# Nanobody substitutions at the interface with a HigA family antitoxin

The target is a HigA family addiction module antitoxin from Xanthocytophaga.

Target sequence: MQKMTIHPGLIIKSYLTQGQISSSFAAQKMGMHASQFCDILNGKRDLNSRVALLLEQEFGYSARELMHLQAEYDLEKERSLLTKQGLLP

Starting nanobody, numbered sequentially along the chain: EVQLVESGGGLVQAGGSLRLSCVASGINISNKLLAWYRQPPGNERDWVATIIFAATFYADSVKGRFTVSRDNAKNTLYLQMNSLEPEDTATYYCWDFKTEIWGQGTLVTVSS

Predicted complex (target, then binder):
């Protein structure tokens, strides 16, 4: 079964694009290093609750929904690994 | 209160095209994360496509052949399916991420 496997960073990128907000400007507003934020947006780094809350504070994006997306992404990634190892059906 | 109603399914020849519709009520779809899923006969439900604002995302098996879109004025989500293959035979469902509500599904059968 294929589940939705969209890293929340790609969703955040779509939010920023909709608002015509550059990633560098967003990182600056959030007090983050641009490289760390870009890694999240490109799916190279997990979204954590701190970043989700900063996104909500600065831009109004739902931290709850974003963390839910990260949780679903993590579960599906790990389920696939465990199934290949025979630890899950 | 919240309802999603799919339509547009039917029998189509391989290589053909079909457009599915999902009419929403009880929610405004303009700023929602919405998705299409499909359930092949005897199998579990598989993700097909997701839309949020102007951004779209697709499962590898449908990328380049299917296009998800929406008409905010009609509160309707669409799935344009081109170059259909027998493996695309399934019941297609629309889904709202926030409410986790599913539609009733619309059957698409692709004959060889």
């Amino acid at each position: 079964m294929q589940k939705m496997t969209i890293h929340p960073g790609l969703i955040i990128k779509s939010y920023l694009t909709q608002g015509q907000i550059s990633s560098s400007f967003a990182a600056q507003k959030m007090g983050m290093h641009a490289s760390q934020f870009c890694d999240i947006l490109n799916g190279k780094r997990d979204l954590n609750s701190r970043v989700a809350l900063l996104l909500e504070q600065e831009f109004g994006y739902s931290a709850r929904e974003l963390m839910h997306l990260q949780a679903e992404y993590d579960l599906e990634k790990e389920r696939s690994l465990l199934t290949k190892q025979g630890l899950l059906p | 209160e919240v309802q999603l109603v799919e339509s547009g399914g039917g029998l189509v020849q391989a290589g053909g095209s079909l457009r599915l519709s999902c009419v929403a009520s009880g929610i405004n779809i303009s700023n929602k994360l919405l998705a299409w899923y499909r359930q092949p006969p005897g199998n579990e439900r598989d993700w097909v496509a997701t839309i949020i604002f102007a951004a779209t995302f697709y499962a590898d098996s449908v990328k380049g052949r299917f296009t998800v879109s929406r008409d905010n004025a009609k509160n309707t989500l669409y799935l344009q399916m081109n170059s259909l293959e027998p493996e695309d035979t399934a019941t297609y469902y629309c889904w709202d991420f926030k409410t986790e509500i599913w539609g009733q599904g619309t059957l698409v059968t692709v004959s060889s």

All structures here are modeled, and the effects on binding are estimates that no experiment has tested.

## CDR3 and CDR2 along the target's helices

In round 1, for Glu100→Leu in the binder's CDR3, predicted binding is lower than for the starting design, which remains the current lead. Glu100 only grazes target His68, and the variant has no reliable docked position. So small a contact does not explain the loss.

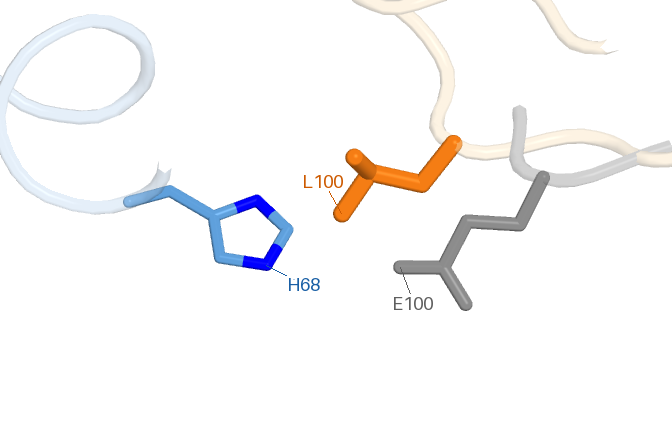
Glu100→Leu near target His68, with the old side chain in gray, the new one in orange and target residues in blue. In every panel, a dashed line is a polar contact in that particular model; some don't hold up in repeat predictions, and the text doesn't count them.

In round 2, predicted affinity for the Ile52→Thr and Trp95→Met variant goes down sharply. In CDR2, Ile52 rests against target Tyr15, while Trp95 in CDR3 brushes target Met4. Both substitutions remove hydrophobic bulk, but the variant cannot be placed with confidence and their effects cannot be separated.

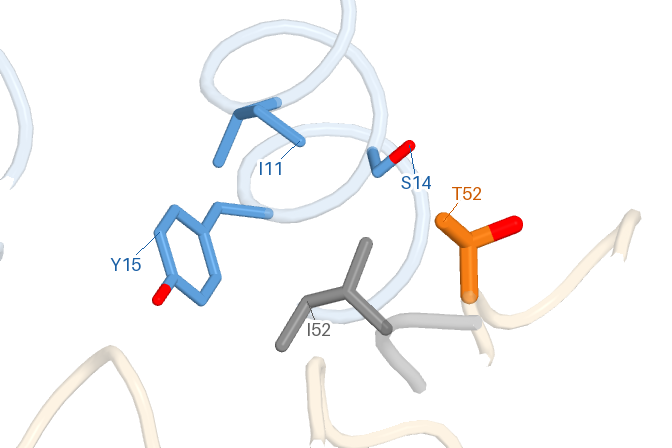
Ile52→Thr beside target Ile11, Ser14 and Tyr15.

If Phe53→Val and Ala55→Asp are applied to CDR2 in round 3, binding is expected to go down. Phe53 lies against target Tyr15 and Gln18, whereas valine reaches only Gln18. Asp55 turns a marginal contact with target Ser14 into a hydrogen bond, and binder Ile52 gains target Ile11. These gains may not offset the lost aromatic contact in this setting.

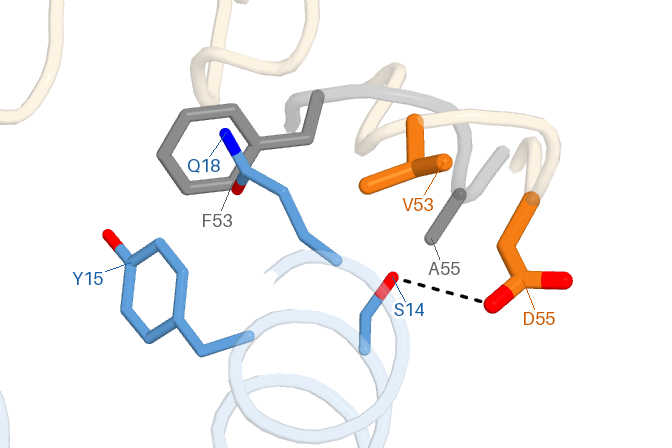
Phe53→Val and Ala55→Asp with target Ser14, Tyr15 and Gln18.

If the binder is edited by Phe53→Ser, Lys98→Asp and Glu100→Leu in round 4, it is predicted to bind much less strongly. Serine removes the ring that meets target Tyr15 and Gln18. Aspartate puts a negative charge where Lys98 skims target Glu65, which could be repulsive, although the modeled complex is too uncertain to show this.

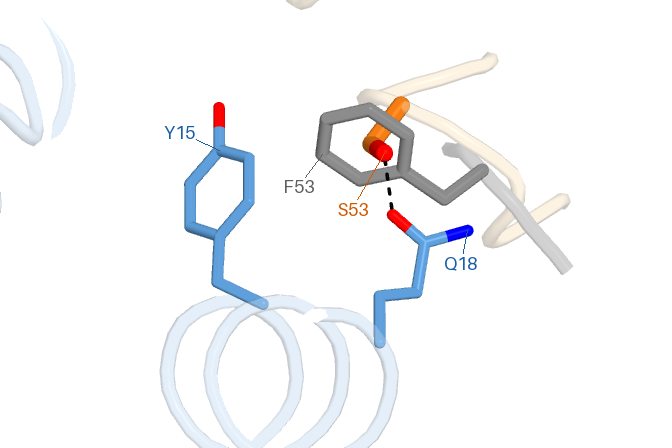
Phe53→Ser beside target Tyr15 and Gln18.

In round 5, for Phe53→Ser with Glu100→Leu, predicted binding is much lower, again without a dependable pose. The previous loss therefore does not require Asp98. This pair fares worse than Glu100→Leu alone, suggesting that the Phe53 ring matters while the rest of CDR2 is unchanged.

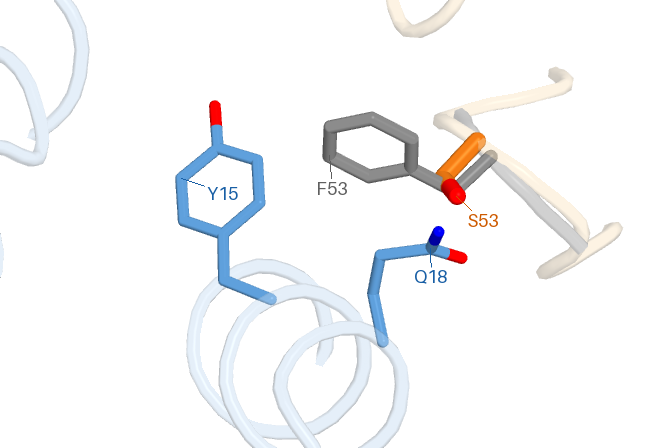
Phe53→Ser near target Tyr15 and Gln18, with the variant overlaid on the earlier design's pose.

In round 6, predicted affinity for the Ile52→Thr, Phe53→Ser and Lys98→Asp variant falls steeply. Both binder side chains that meet target Tyr15 become smaller and more polar, and the charge near target Glu65 reverses. No clear binding mode emerges, so the loss cannot be assigned to any one substitution.

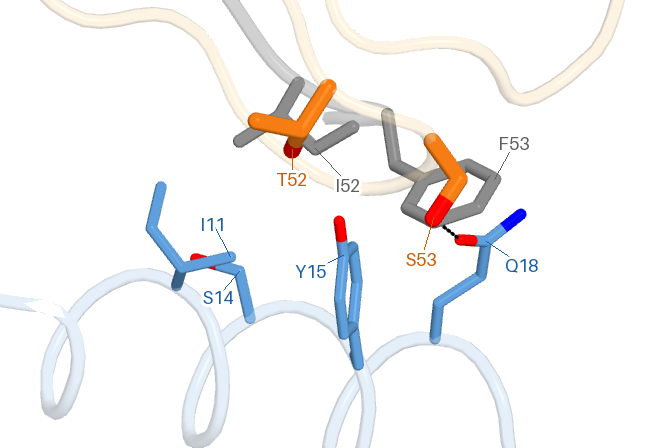
Ile52→Thr and Phe53→Ser with target Ile11, Ser14, Tyr15 and Gln18.

## Around the target's N-terminal segment

If Thr50→Ser, Phe57→Gln and Ala59→Asn are applied to CDR2 in round 7, binding is expected to drop markedly. Thr50 sits against target Met4 and Ile6, Phe57 covers target Ile6, Leu10 and Ile11, and Ala59 has no consistent partner. The variant's placement is unresolved, but more polar side chains are plausibly a poor match for this nonpolar surface.

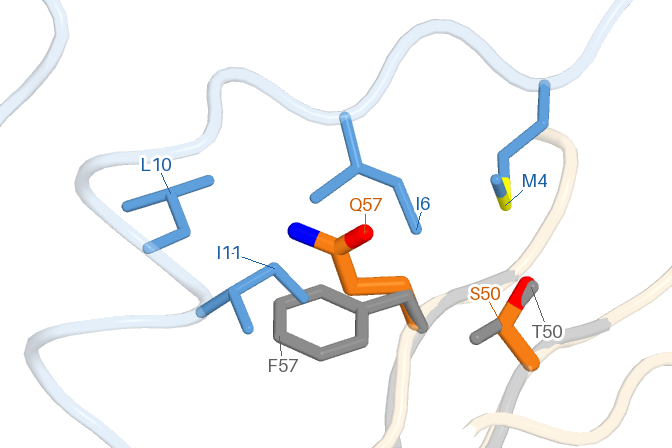
Phe57→Gln and Thr50→Ser near target Met4, Ile6, Leu10 and Ile11, overlaid on the earlier design's pose.

If CDR3 is edited by Trp95→Ile, Phe97→Val and Glu100→Val in round 8, the binder is predicted to bind about as strongly. Phe97 contacts target Glu65, His68 and Leu69, while valine meets target Met4 instead. Binder positions 95 and 100 lose their faint contacts, and binder Leu33 trades Met4 for Glu65. The rearrangement may balance gains against losses, and the starting design stays the current lead.

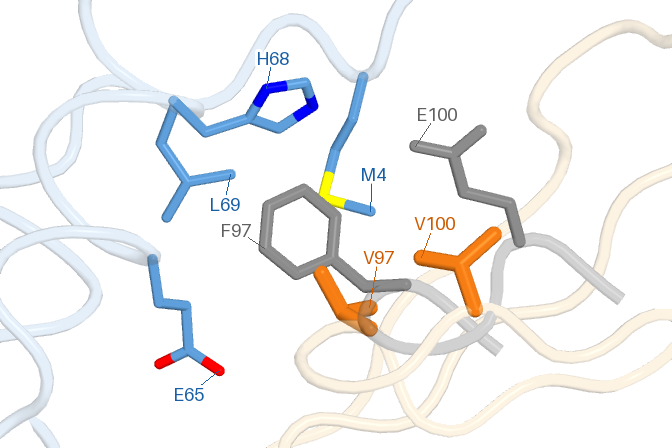
Phe97→Val and Glu100→Val with target Met4, Glu65, His68 and Leu69.

In round 9, for Phe57→Glu alone, predicted binding is much lower, and no credible complex is obtained. The substitution replaces the ring over target Ile6, Leu10 and Ile11 with a carboxylate. The likely cost is both lost packing and the removal of water from a charged group on a hydrophobic patch.

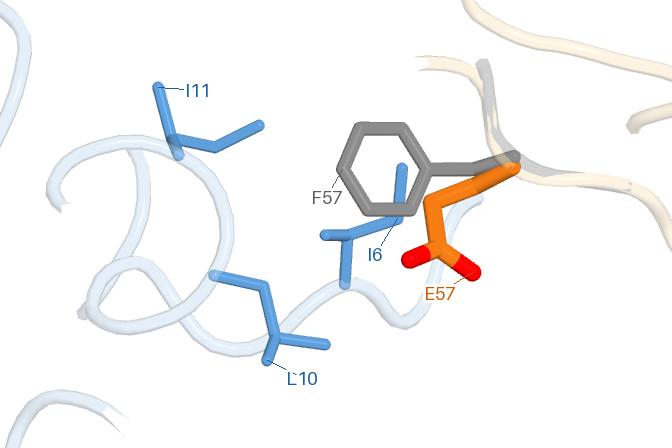
Phe57→Glu near target Ile6, Leu10 and Ile11, overlaid on the earlier design's pose.

## CDR2 at target Tyr15 and CDR3 at target His68

In round 10, predicted affinity for the Ile52→Leu variant goes up, and it becomes the current lead. Isoleucine packs against target Tyr15, while leucine also reaches Ile11 and Ser14 on the same helix. Elsewhere, binder Ala59 gains target Gln2, and binder Phe97 gains target Met4. Because the two side chains are isomers, the benefit probably comes from shape, with leucine branching farther from the backbone.

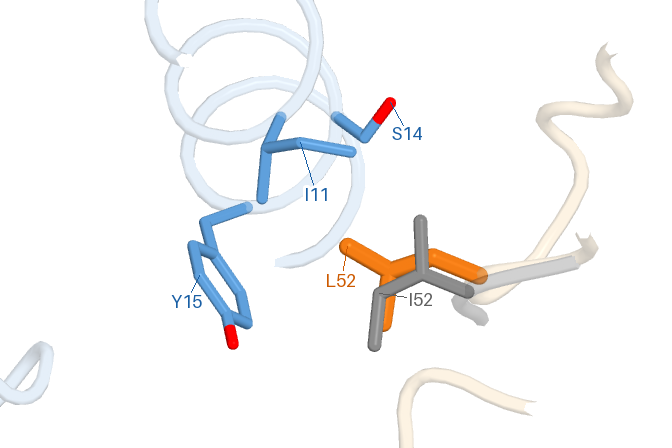
Ile52→Leu against target Ile11, Ser14 and Tyr15.

If Leu52→Thr, Phe53→Ser and Glu100→Leu are applied in round 11, binding is expected to go up, and all three carry forward. The binder shifts on the target. Thr52 keeps target Ile11 and Tyr15 but releases Ser14, Ser53 exchanges ring packing for a backbone hydrogen bond to target Gln18, and Leu100 settles against target His68. Binder Leu33 leaves target Met4 to pack and hydrogen bond with Glu65, and binder Asp46 moves from target Gln2 to Lys3.

Each of these residues has already appeared in a variant predicted to bind less well. This design differs from that of round 5 only by having threonine rather than isoleucine at position 52, so the smaller residue may allow the shift that makes Ser53 and Leu100 useful. Threonine is not sufficient, however, as rounds 2 and 6 show.

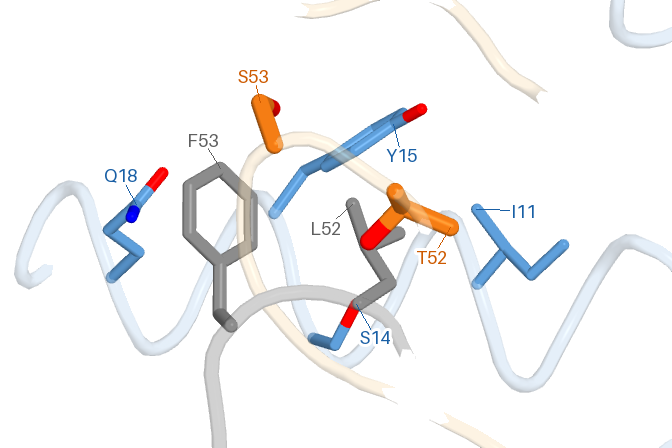
Leu52→Thr and Phe53→Ser with target Ile11, Ser14, Tyr15 and Gln18.

If the current lead is edited by Trp95→Met and Lys98→His in round 12, it is predicted to bind more strongly, and both are kept. Trp95 by now only brushes target Glu72, and methionine has no persistent contact. His98 retains the lysine's packing against target Arg64 and Glu65 and its backbone hydrogen bond to His68, and adds one to Arg64. A largely uncharged histidine may suit the neighboring arginine better, but neither substitution is tested alone.

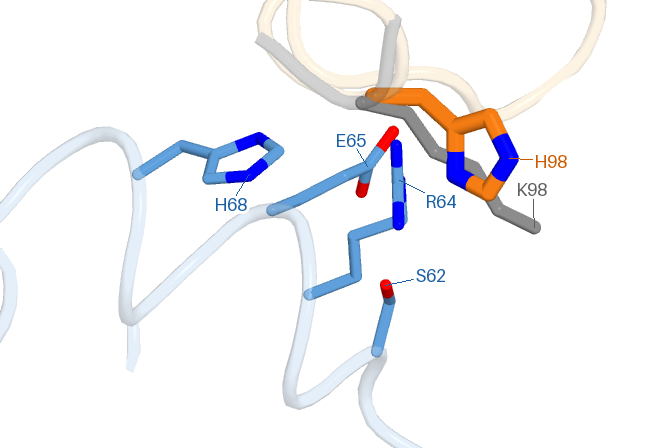
Lys98→His with target Ser62, Arg64, Glu65 and His68.

## The target's Ile11 patch and Glu65 helix

In round 13, for Phe57→Arg, predicted binding is much lower than for the current lead, with no well-defined pose. Phe57 still covers target Ile6, Leu10 and Ile11 after the shift. Since glutamate is also disfavored here, this patch appears to tolerate neither sign of charge.

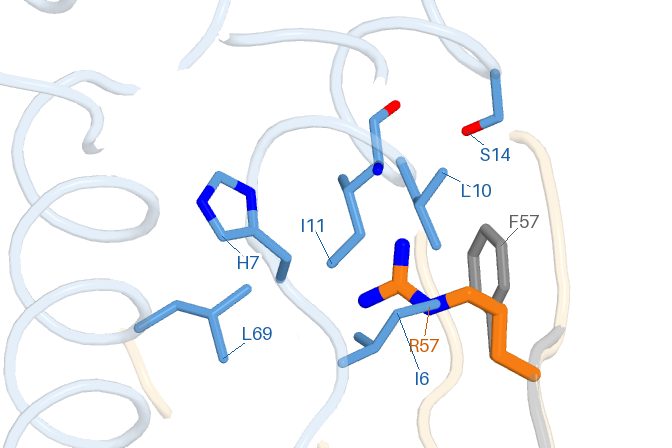
Phe57→Arg near target Ile6, His7, Leu10, Ile11, Ser14 and Leu69, overlaid on the earlier design's pose.

In round 14, predicted affinity for the Leu33→Phe and Ala55→Ile variant goes down sharply. Leu33 in CDR1 bridges target Ile11 and Glu65, with a backbone hydrogen bond to the latter, and Ala55 lies at the edge of target Ser14. Both substitutions add bulk and could crowd the interface, but the docking is too uncertain to establish a clash.

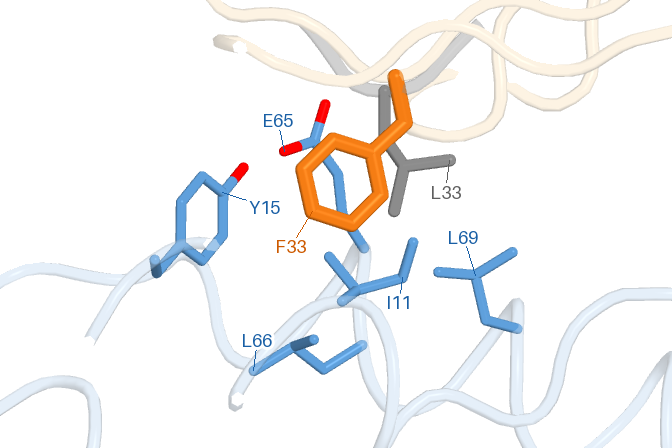
Leu33→Phe among target Ile11, Tyr15, Glu65, Leu66 and Leu69.

If Thr52→Tyr and Ala59→Gly are applied in round 15, binding is expected to go down. Tyrosine keeps target Ile11 and hydrogen bonds to the backbone of target Ser62, but loses Tyr15. Position 59 has no stable contact either way. Binder Leu33, Tyr37 and Phe57 gain packing, yet the hydrogen bonds from Ser53 to target Gln18 and from Tyr37 to target Glu76 disappear, as does the contact of Ala54 with target Ser14. The large ring may displace CDR2, though a contribution from glycine cannot be excluded.

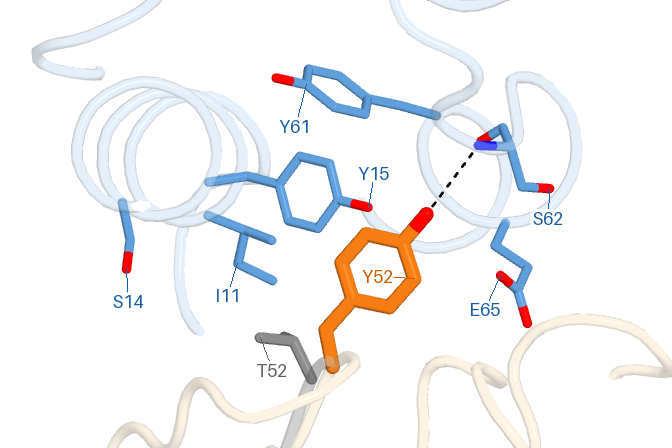
Thr52→Tyr with target Ile11, Ser14, Tyr15, Tyr61, Ser62 and Glu65.

If the binder is edited by Phe97→Met in round 16, it is predicted to bind less strongly. Methionine preserves the packing with target Glu65, His68 and Leu69 and the backbone hydrogen bond to His68, but misses Glu72. Binder Asp46 gains a salt bridge to target Lys3, while Tyr37 loses its bond to target Glu76 and Trp47 leaves target Met4. The ring seems to fit this pose better, although round 8 shows that it is dispensable in another setting.

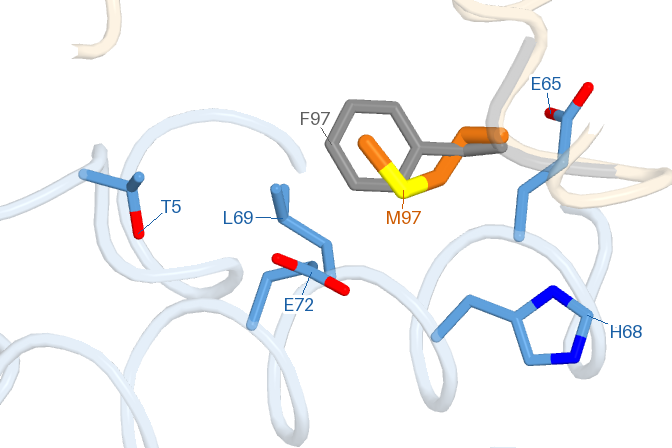
Phe97→Met with target Thr5, Glu65, His68, Leu69 and Glu72.

In round 17, for Ala55→Thr with Phe57→Val, predicted binding is much lower, and the variant has no trustworthy placement. Valine is nonpolar but probably too small to span target Ile6, Leu10 and Ile11. The added bulk of threonine beside target Ser14 may also contribute.

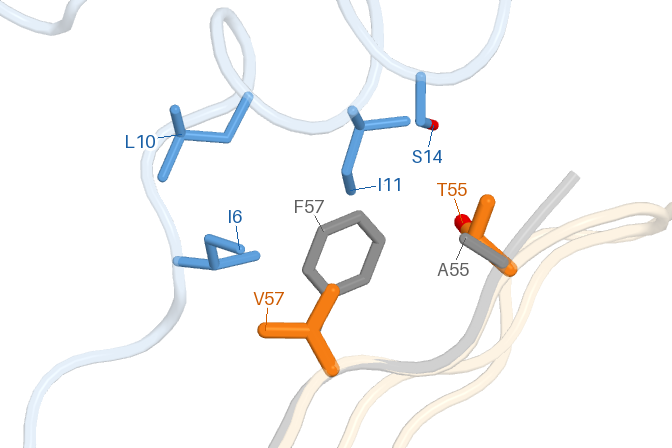
Phe57→Val and Ala55→Thr near target Ile6, Leu10, Ile11 and Ser14, overlaid on the earlier design's pose.

## The assembled interface

The best design is that of round 12, with a confidently modeled interface and far stronger predicted binding than the start. It carries Ile52→Thr, Phe53→Ser, Trp95→Met, Lys98→His and Glu100→Leu.

Final sequence: EVQLVESGGGLVQAGGSLRLSCVASGINISNKLLAWYRQPPGNERDWVATITSAATFYADSVKGRFTVSRDNAKNTLYLQMNSLEPEDTATYYCMDFHTLIWGQGTLVTVSS

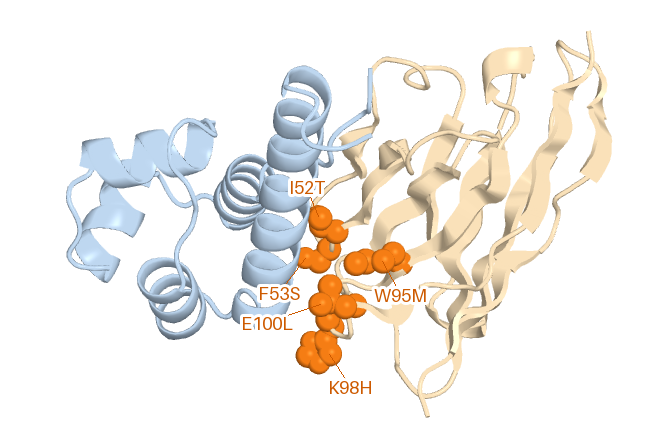
The final complex, with the target in pale blue, the binder in pale orange and side chains that differ from the start as orange spheres.

The predictions most consistently favor a large nonpolar ring at binder position 57, over target Ile6, Leu10 and Ile11, with leucine at 33 bridging target Ile11 and Glu65. Along target Ser14, Tyr15 and Gln18, they favor compact binder residues Thr52, Ser53 and Ala54, with the Thr52 and Ser53 pair succeeding only alongside Leu100. Against the target helix from Arg64 to Glu72, the preferred binder residues are aromatic Phe97, His98 and nonpolar Leu100, combining packing with backbone hydrogen bonds.

In the binder's framework, Asp46 and Trp47 hydrogen bond to the backbone of target Lys3, Trp47 covers target Met4 through Ile6, and Tyr37 bonds to target Glu76. These positions are never varied, nor is binder Asp96, whose charge sits close to that of target Glu65.

The predictions argue against charge at position 57 and, less directly, against polar or small residues there, added bulk at 33 and 55, and a large ring at 52. They also favor judging substitutions in combination, because a residue disfavored in one setting can belong to a better design once the binder shifts.